User: The target is a bacterial VOC domain-containing protein.

Target sequence: MSLISLNDTITIALSVKDRHASADWYQNMLGFETMYHADEAGWSELQTNTKGVTIGMGEHMEPVPGNCVPVFGIADLDAARAKLEDAGVKFDGETDVVEGMVKTATFYDPDGNALMLAEDLS

Starting minibinder: GLTRKEQRARIYAVLREAERDPSITKAEAKRRQAEIAGDDKILASIAEILANALFRKDNPILGQAQYNQGFKYFAKLP

A model of the two together, with the target as the first chain:
């Protein structure tokens, strides 16, 4: 069995220059539908063709190619981090905590690819 | 007083301005965001995470990814 257990959700978060233009591009090219635009917060989210998988878009003047990191949902991030670190997995800094809302952490596979975990505390 | 929607818009504007203006340091961006957030500890926490990610220089690709992830929760604030 796996060392940790993930939820059935993933957010694929991207930097784009223009969230509304990109949402149109994803809809026209791949058929993804806009779930919402939160213009006051600079965030948009698209439902992909795959259940549980969304694309989230933040805006940057200069998106750096390769800025996409998969974010996996998890029920108990602290416990999962402890197990992964005991197995030799390296993390990027400390777990970020927003009380009552979310915990997030970034870790690396053996080839240095970054992956994220997110625990919903709300 | 500002509504939370207005606070988010102003915090986001600080981040966009810092992106455009290299004279704005991380410390100054955080100071402006803290002033806007006031007593809202959740908003202040997320704003700090976003500023740290925006100003990350050692791994700018990962910095953008962390910045984007932070915005998901910034947008979902009640």
């Amino acid at each position: 069995m796996s060392l940790i257990s993930l939820n059935d959700t993933i957010t694929i978060a991207l930097s784009v220059k223009d969230r509304h233009a990109s949402a149109d591009w994803y809809q026209n090219m791949l058929g993804f539908e806009t779930m919402y635009h939160a213009d006051e917060a600079g965030w948009s989210e698209l439902q992909t063709n795959t259940k549980g998988v969304t694309i989230g878009m933040g805006e940057h003047m200069e998106p750096v190619p390769g800025n996409c990191v998969p974010v996996f949902g998890i029920a108990d991030l602290d416990a999962a981090r402890a197990k992964l670190e005991d197995a030799g997995v390296k993390f990027d800094g400390e777990t970020d905590v927003v009380e009552g809302m979310v915990k997030t952490a970034t870790f690396y596979d053996p080839d240095g690819n970054a992956l994220m975990l997110a625990e919903d505390l709300s | 007083g500002l509504t939370r929607k207005e606070q988010r818009a102003r915090i986001y504007a600080v981040l966009r301005e810092a992106e455009r203006d290299p004279s704005i340091t991380k410390a100054e961006a955080k100071r402006r965001q803290a002033e806007i957030a006031g007593d809202d500890k959740i908003l202040a926490s997320i704003a700090e995470i976003l500023a740290n990610a925006l100003f990350r220089k050692d791994n700018p690709i990962l910095g953008q990814a962390q910045y984007n992830q932070g915005f998901k929760y910034f947008a979902k604030l009640p």

Expert: All structures and outcomes here are predictions, with no binding measurements behind them.

User: The first candidate is Ala65Leu/Phe71Tyr/Phe74Gln/Ala75Tyr, in binder helix 4. On the target, Ala65 touches Val69, both phenylalanines touch Ala41, and Phe71 and Ala75 meet Trp43. What happens?

Expert: The set is predicted to be strongly deleterious, and no reliable complex emerges. Enlarging two interface alanines may cause crowding, but no single swap can be blamed.

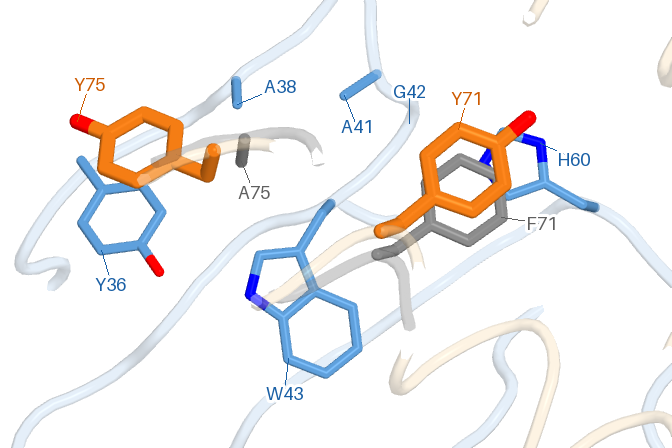
Phe71Tyr and Ala75Tyr near target Ala41 and Trp43, with old side chains gray, new ones orange and target residues blue. Dashes in these pictures mark polar contacts in a single prediction; a bond that most other predictions lack is treated as absent in the text.

User: What about Tyr12Asn/Leu62Tyr/Tyr67Gln/Lys72Ser? Tyr12, in helix 1, contacts target Ala41, Gly42 and Glu59. In helix 4, Leu62 touches target Asp92, Thr106 and Tyr108, Tyr67 touches His60, and Lys72 meets Thr11, Trp43 and Glu45.

Expert: These are expected to hurt badly. Without a dependable pose, the cause stays open.

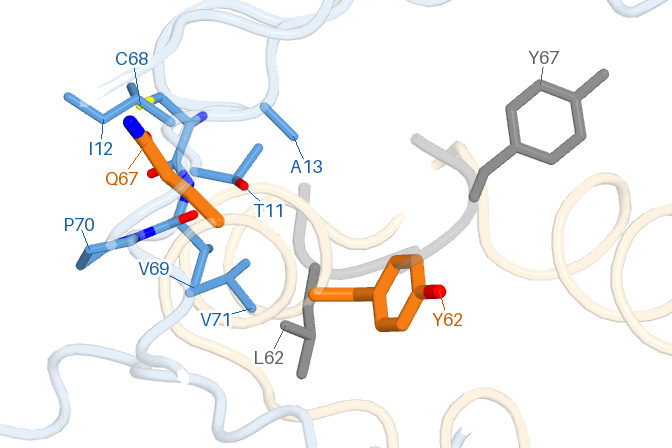
Leu62Tyr and Tyr67Gln overlaid on the earlier pose, with target Thr11, Ala13 and Val69.

User: And Lys72Leu alone? The lysine hydrogen-bonds to target Thr11, lies against Trp43 and forms a salt bridge with Glu45.

Expert: It too is predicted to be strongly deleterious, so the start remains the template. The binder's placement is uncertain, but leucine can make neither polar interaction, which probably matters here.

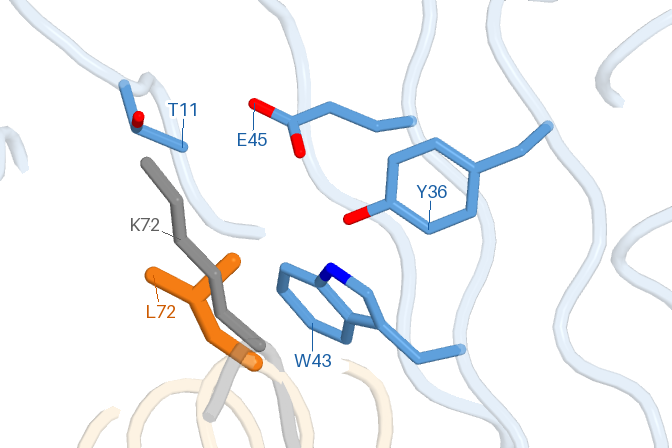
Lys72Leu beside target Thr11, Trp43 and Glu45.

User: How does Phe71Leu fare, replacing the ring against target Ala41 and Trp43?

Expert: It is expected to help greatly and becomes the template. Leucine keeps Trp43 and trades Ala41 for target Gly58, suggesting that a smaller, branched hydrophobe fits this spot better.

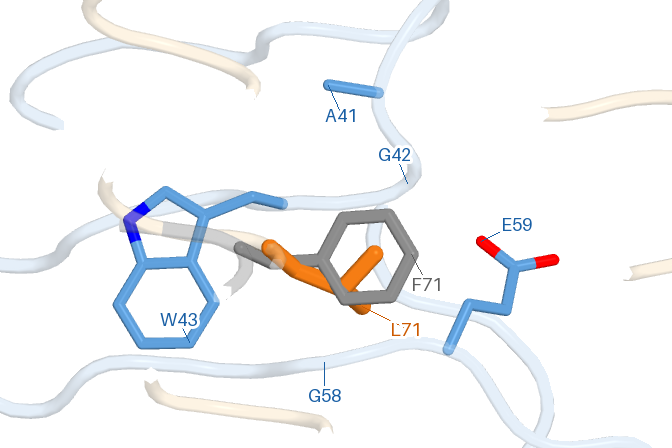
Phe71Leu among target Ala41, Trp43 and Gly58.

User: Next is Leu62Val/Gln64Glu/Asn68Gln/Tyr73Leu, in helix 4. Leu62 sits by target Tyr108, Gln64 hydrogen-bonds to Ser15 and the backbone of Glu62 and Val64, Asn68 bonds to Ser15 and His60, and Tyr73 touches Met101 and Val102.

Expert: The predicted effect is strongly deleterious. Glu64 keeps the Ser15 bond but loses both backbone bonds, and Gln68 only grazes the target. Val62 drops target Asp92, while Leu73 keeps both partners. Disrupted hydrogen bonding is a plausible cause, though no swap is isolated.

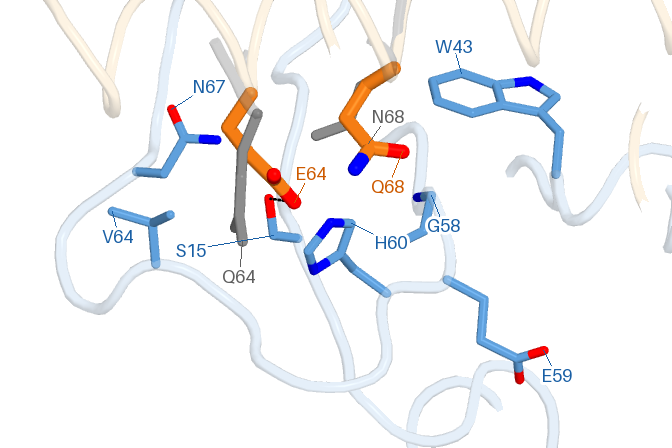
Gln64Glu and Asn68Gln near target Ser15, His60 and Val64.

User: What of Lys72Tyr/Ala75Val? Both template residues touch target Trp43, and the lysine bonds to Thr11.

Expert: The pair is expected to hurt greatly. Tyr72 retains only Trp43, while Val75 adds target Tyr36 and Ala38. As with Lys72Leu, removing the charge near target Glu45 may be costly, although valine could contribute.

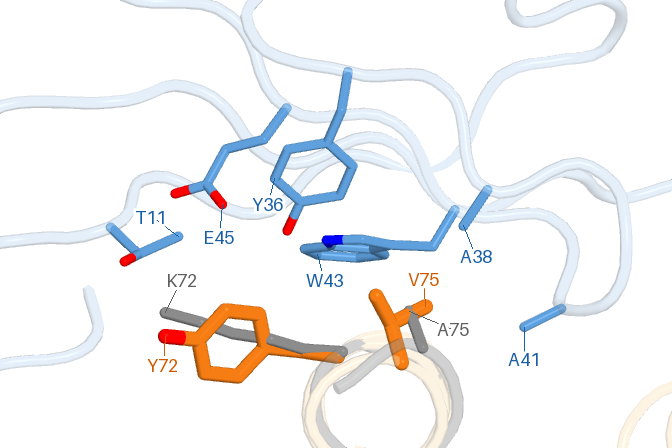
Lys72Tyr and Ala75Val around target Tyr36, Trp43 and Glu45.

User: Glu19Asp shortens a helix 1 residue that touches target Met61 and bonds to its backbone. Does that matter?

Expert: It is predicted to be neutral and is not kept. Aspartate makes both contacts, so either length seems adequate.

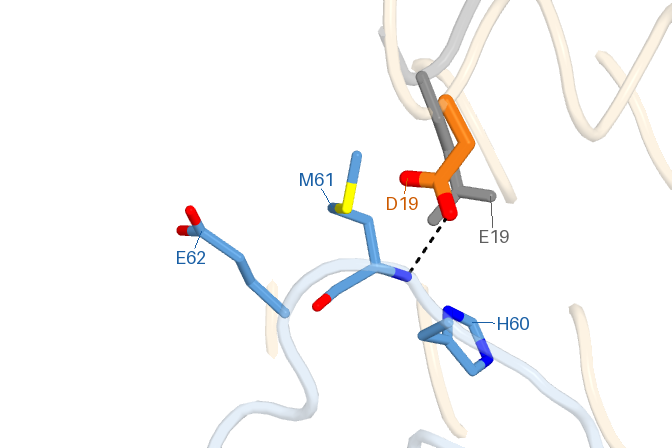
Glu19Asp beside target His60 and Met61.

User: And Ile42Val, in helix 3, where isoleucine touches target Val98?

Expert: Little change is expected, and the template stands. Valine touches target Met101 instead, perhaps an even exchange of hydrophobic contacts.

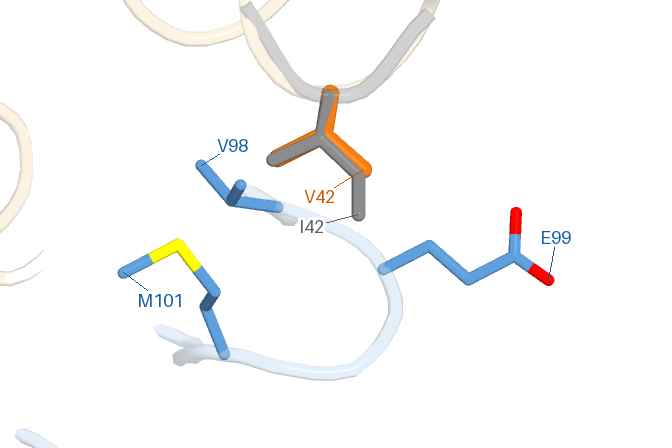
Ile42Val near target Val98 and Met101.

User: Asn68His replaces the amide bonded to target Ser15 and His60. What follows?

Expert: This swap is predicted to be highly deleterious. Histidine bonds to Ser15 and presses against target Ala13, Leu14, Gly58 and Asn67, but loses the His60 bond. Despite the added contacts, the ring may be too bulky for this site.

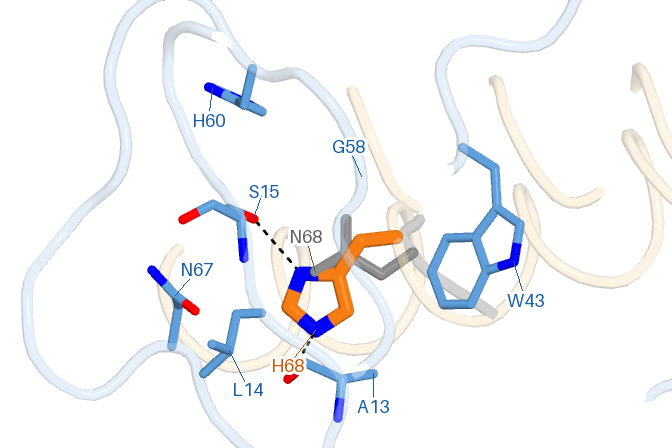
Asn68His among target Ala13, Ser15 and His60.

User: How about Tyr12Leu? The ring lies along target Glu40, Ala41 and Gly42.

Expert: The prediction is neutral, so tyrosine stays. Leucine touches only Ala41, and binder Arg16 and Glu19 lose polar contacts, suggesting that these helix 1 interactions contribute little.

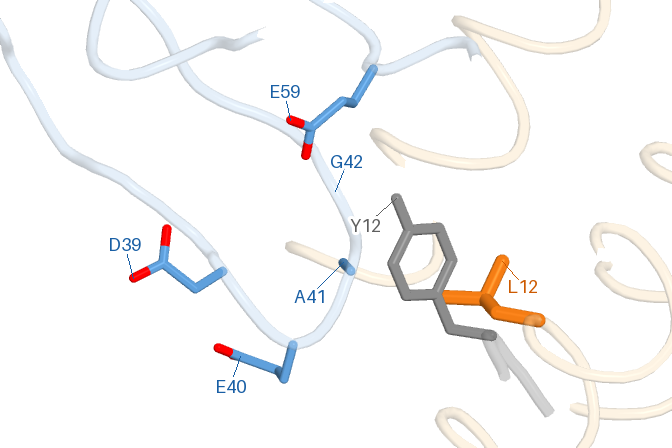
Tyr12Leu beside target Glu40, Ala41 and Gly42.

User: In the same helix, Ala9 just brushes target Glu40. What does Ala9Thr do?

Expert: It is expected neither to help nor to hurt, and is left out. Threonine finds no lasting partner, probably because it sits at the interface's edge.

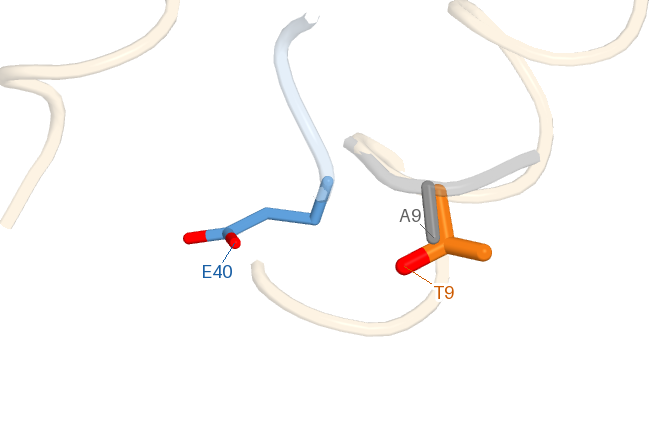
Ala9Thr near target Glu40.

User: Consider Ser45Arg/Tyr73Val. Ser45, in helix 3, touches target Val98, and Tyr73 rests on target Met101 and Val102.

Expert: Predicted to be beneficial, this candidate becomes the template. Arg45 forms a salt bridge with target Asp96 and bonds to the backbone of Val97, while Val73 keeps both partners and adds Val98. Charge pairing, a snugger hydrophobic fit or both could explain the gain.

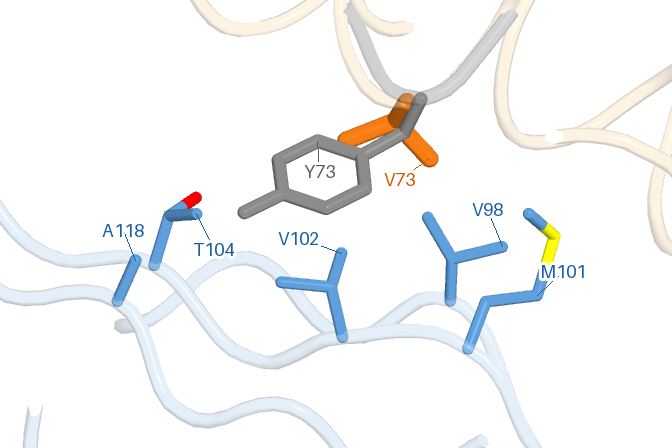
Tyr73Val against target Val98, Met101 and Val102.

User: What about Ile61Leu, in helix 4, against target loop residues Val64, Gly66 and Asn67?

Expert: A neutral result is predicted, leaving the template unchanged. Leucine meets the same residues, as seems reasonable for a hydrophobe of equal size.

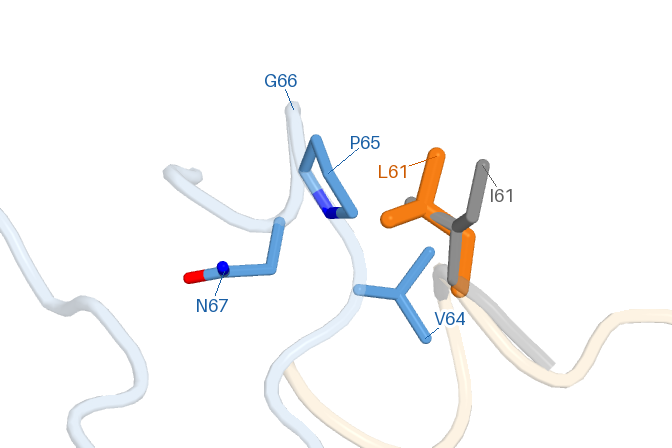
Ile61Leu along target Val64, Gly66 and Asn67.

User: Next comes Arg16Ser/Arg45Ser/Gln69Tyr/Leu77Phe. Arg16 bonds to the backbone of target Glu59, and Arg45 pairs with Asp96. Gln69, in helix 4, touches target Val71, Thr104 and Met116, and Leu77, in a loop, touches Met101.

Expert: Together they are expected to hurt, and none is kept. Ser16 has no stable contact, and Ser45 loses the salt bridge. Tyr69 adds target Thr11 and Ala118, while Phe77 stays on Met101. Losing two arginines near acidic residues may outweigh the extra packing, but the effects cannot be separated.

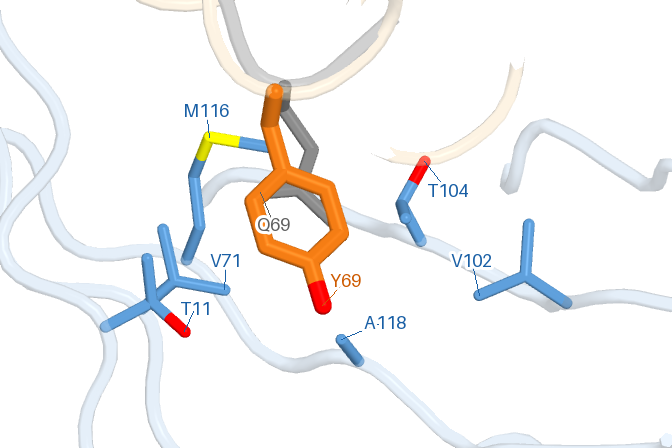
Gln69Tyr among target Val71, Thr104 and Met116.

User: And Phe74Leu, where the helix 4 ring touches target Ala41?

Expert: It is predicted to be beneficial and joins the template. Leucine also touches Ala41. A smaller side chain may suit so small a partner, though the contacts do not really explain the gain.

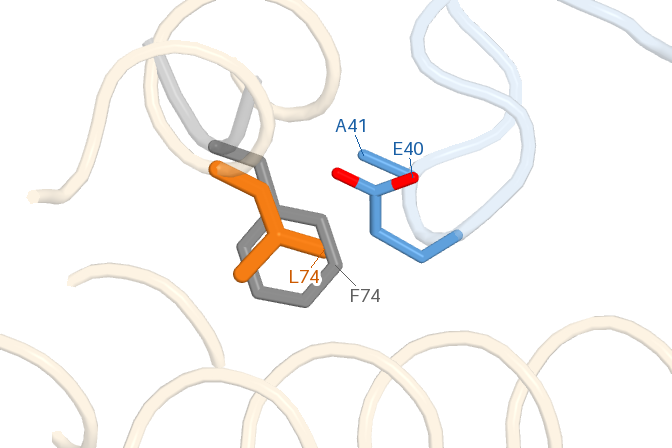
Phe74Leu near target Glu40 and Ala41.

User: How does Arg8Lys/Ile61Glu/Leu62Val/Gln66Lys fare? Arg8, in helix 1, pairs with target Glu40. In helix 4, Ile61 touches target Val64 and Gly66, Leu62 touches Asp92, Thr106 and Tyr108, and Gln66 hydrogen-bonds to Asp92 and Thr106.

Expert: The combination is expected to help, and all four swaps carry forward. Lys8 touches Glu40 without a salt bridge, Glu61 keeps only Gly66, and Val62 keeps only Tyr108. Binder Lys72 also loses its Thr11 bond. Lys66, however, forms a salt bridge with Asp92 and bonds to its backbone. That may outweigh the losses, but no candidate tests it alone.

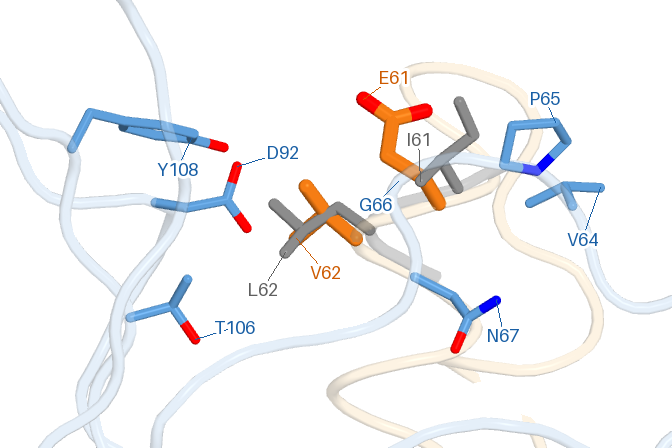
Ile61Glu and Leu62Val near target Gly66 and Tyr108.

User: Which design ranks best, and what does this target want?

Expert: That last candidate ranks best, far above the start, with a confidently predicted interface. It carries Arg8Lys/Ser45Arg/Ile61Glu/Leu62Val/Gln66Lys/Phe71Leu/Tyr73Val/Phe74Leu.

Its sequence: GLTRKEQKARIYAVLREAERDPSITKAEAKRRQAEIAGDDKILARIAEILANALFRKDNPEVGQAKYNQGLKVLAKLP

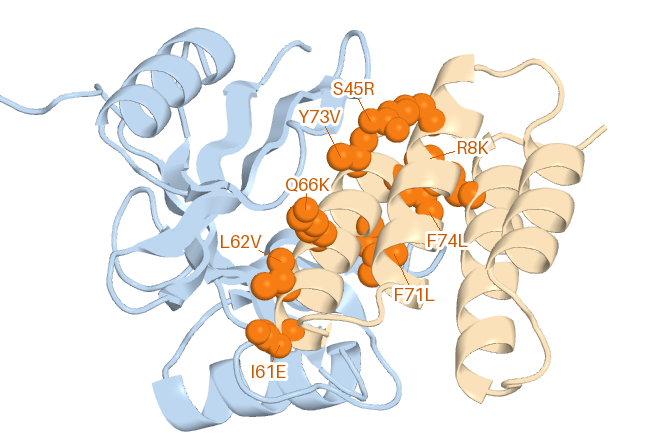
The final complex, with the target pale blue, the binder pale orange and side chains that differ from the start as orange spheres.

The predictions favor an interface carried by binder helix 4, with moderately sized aliphatic side chains at three positions: Leu71 against target Trp43 and Gly58, Leu74 against Ala41, and Val73 against Val98, Met101 and Val102. Only the leucines are supported by single swaps.

They also favor keeping binder Asn68, and probably Gln64, to hydrogen-bond with target Ser15 and the nearby backbone. Positive charges appear to suit the target's acidic residues: binder Lys72 faces Glu45 and, on evidence from combined swaps, Arg45 faces Asp96 and Lys66 faces Asp92.

Binder positions 9, 12, 19, 42 and 61 tolerate the single swaps tried. The predictions argue against enlarging Asn68 or replacing Lys72 with an uncharged residue, and less certainly against adding bulk at Ala65 or Ala75.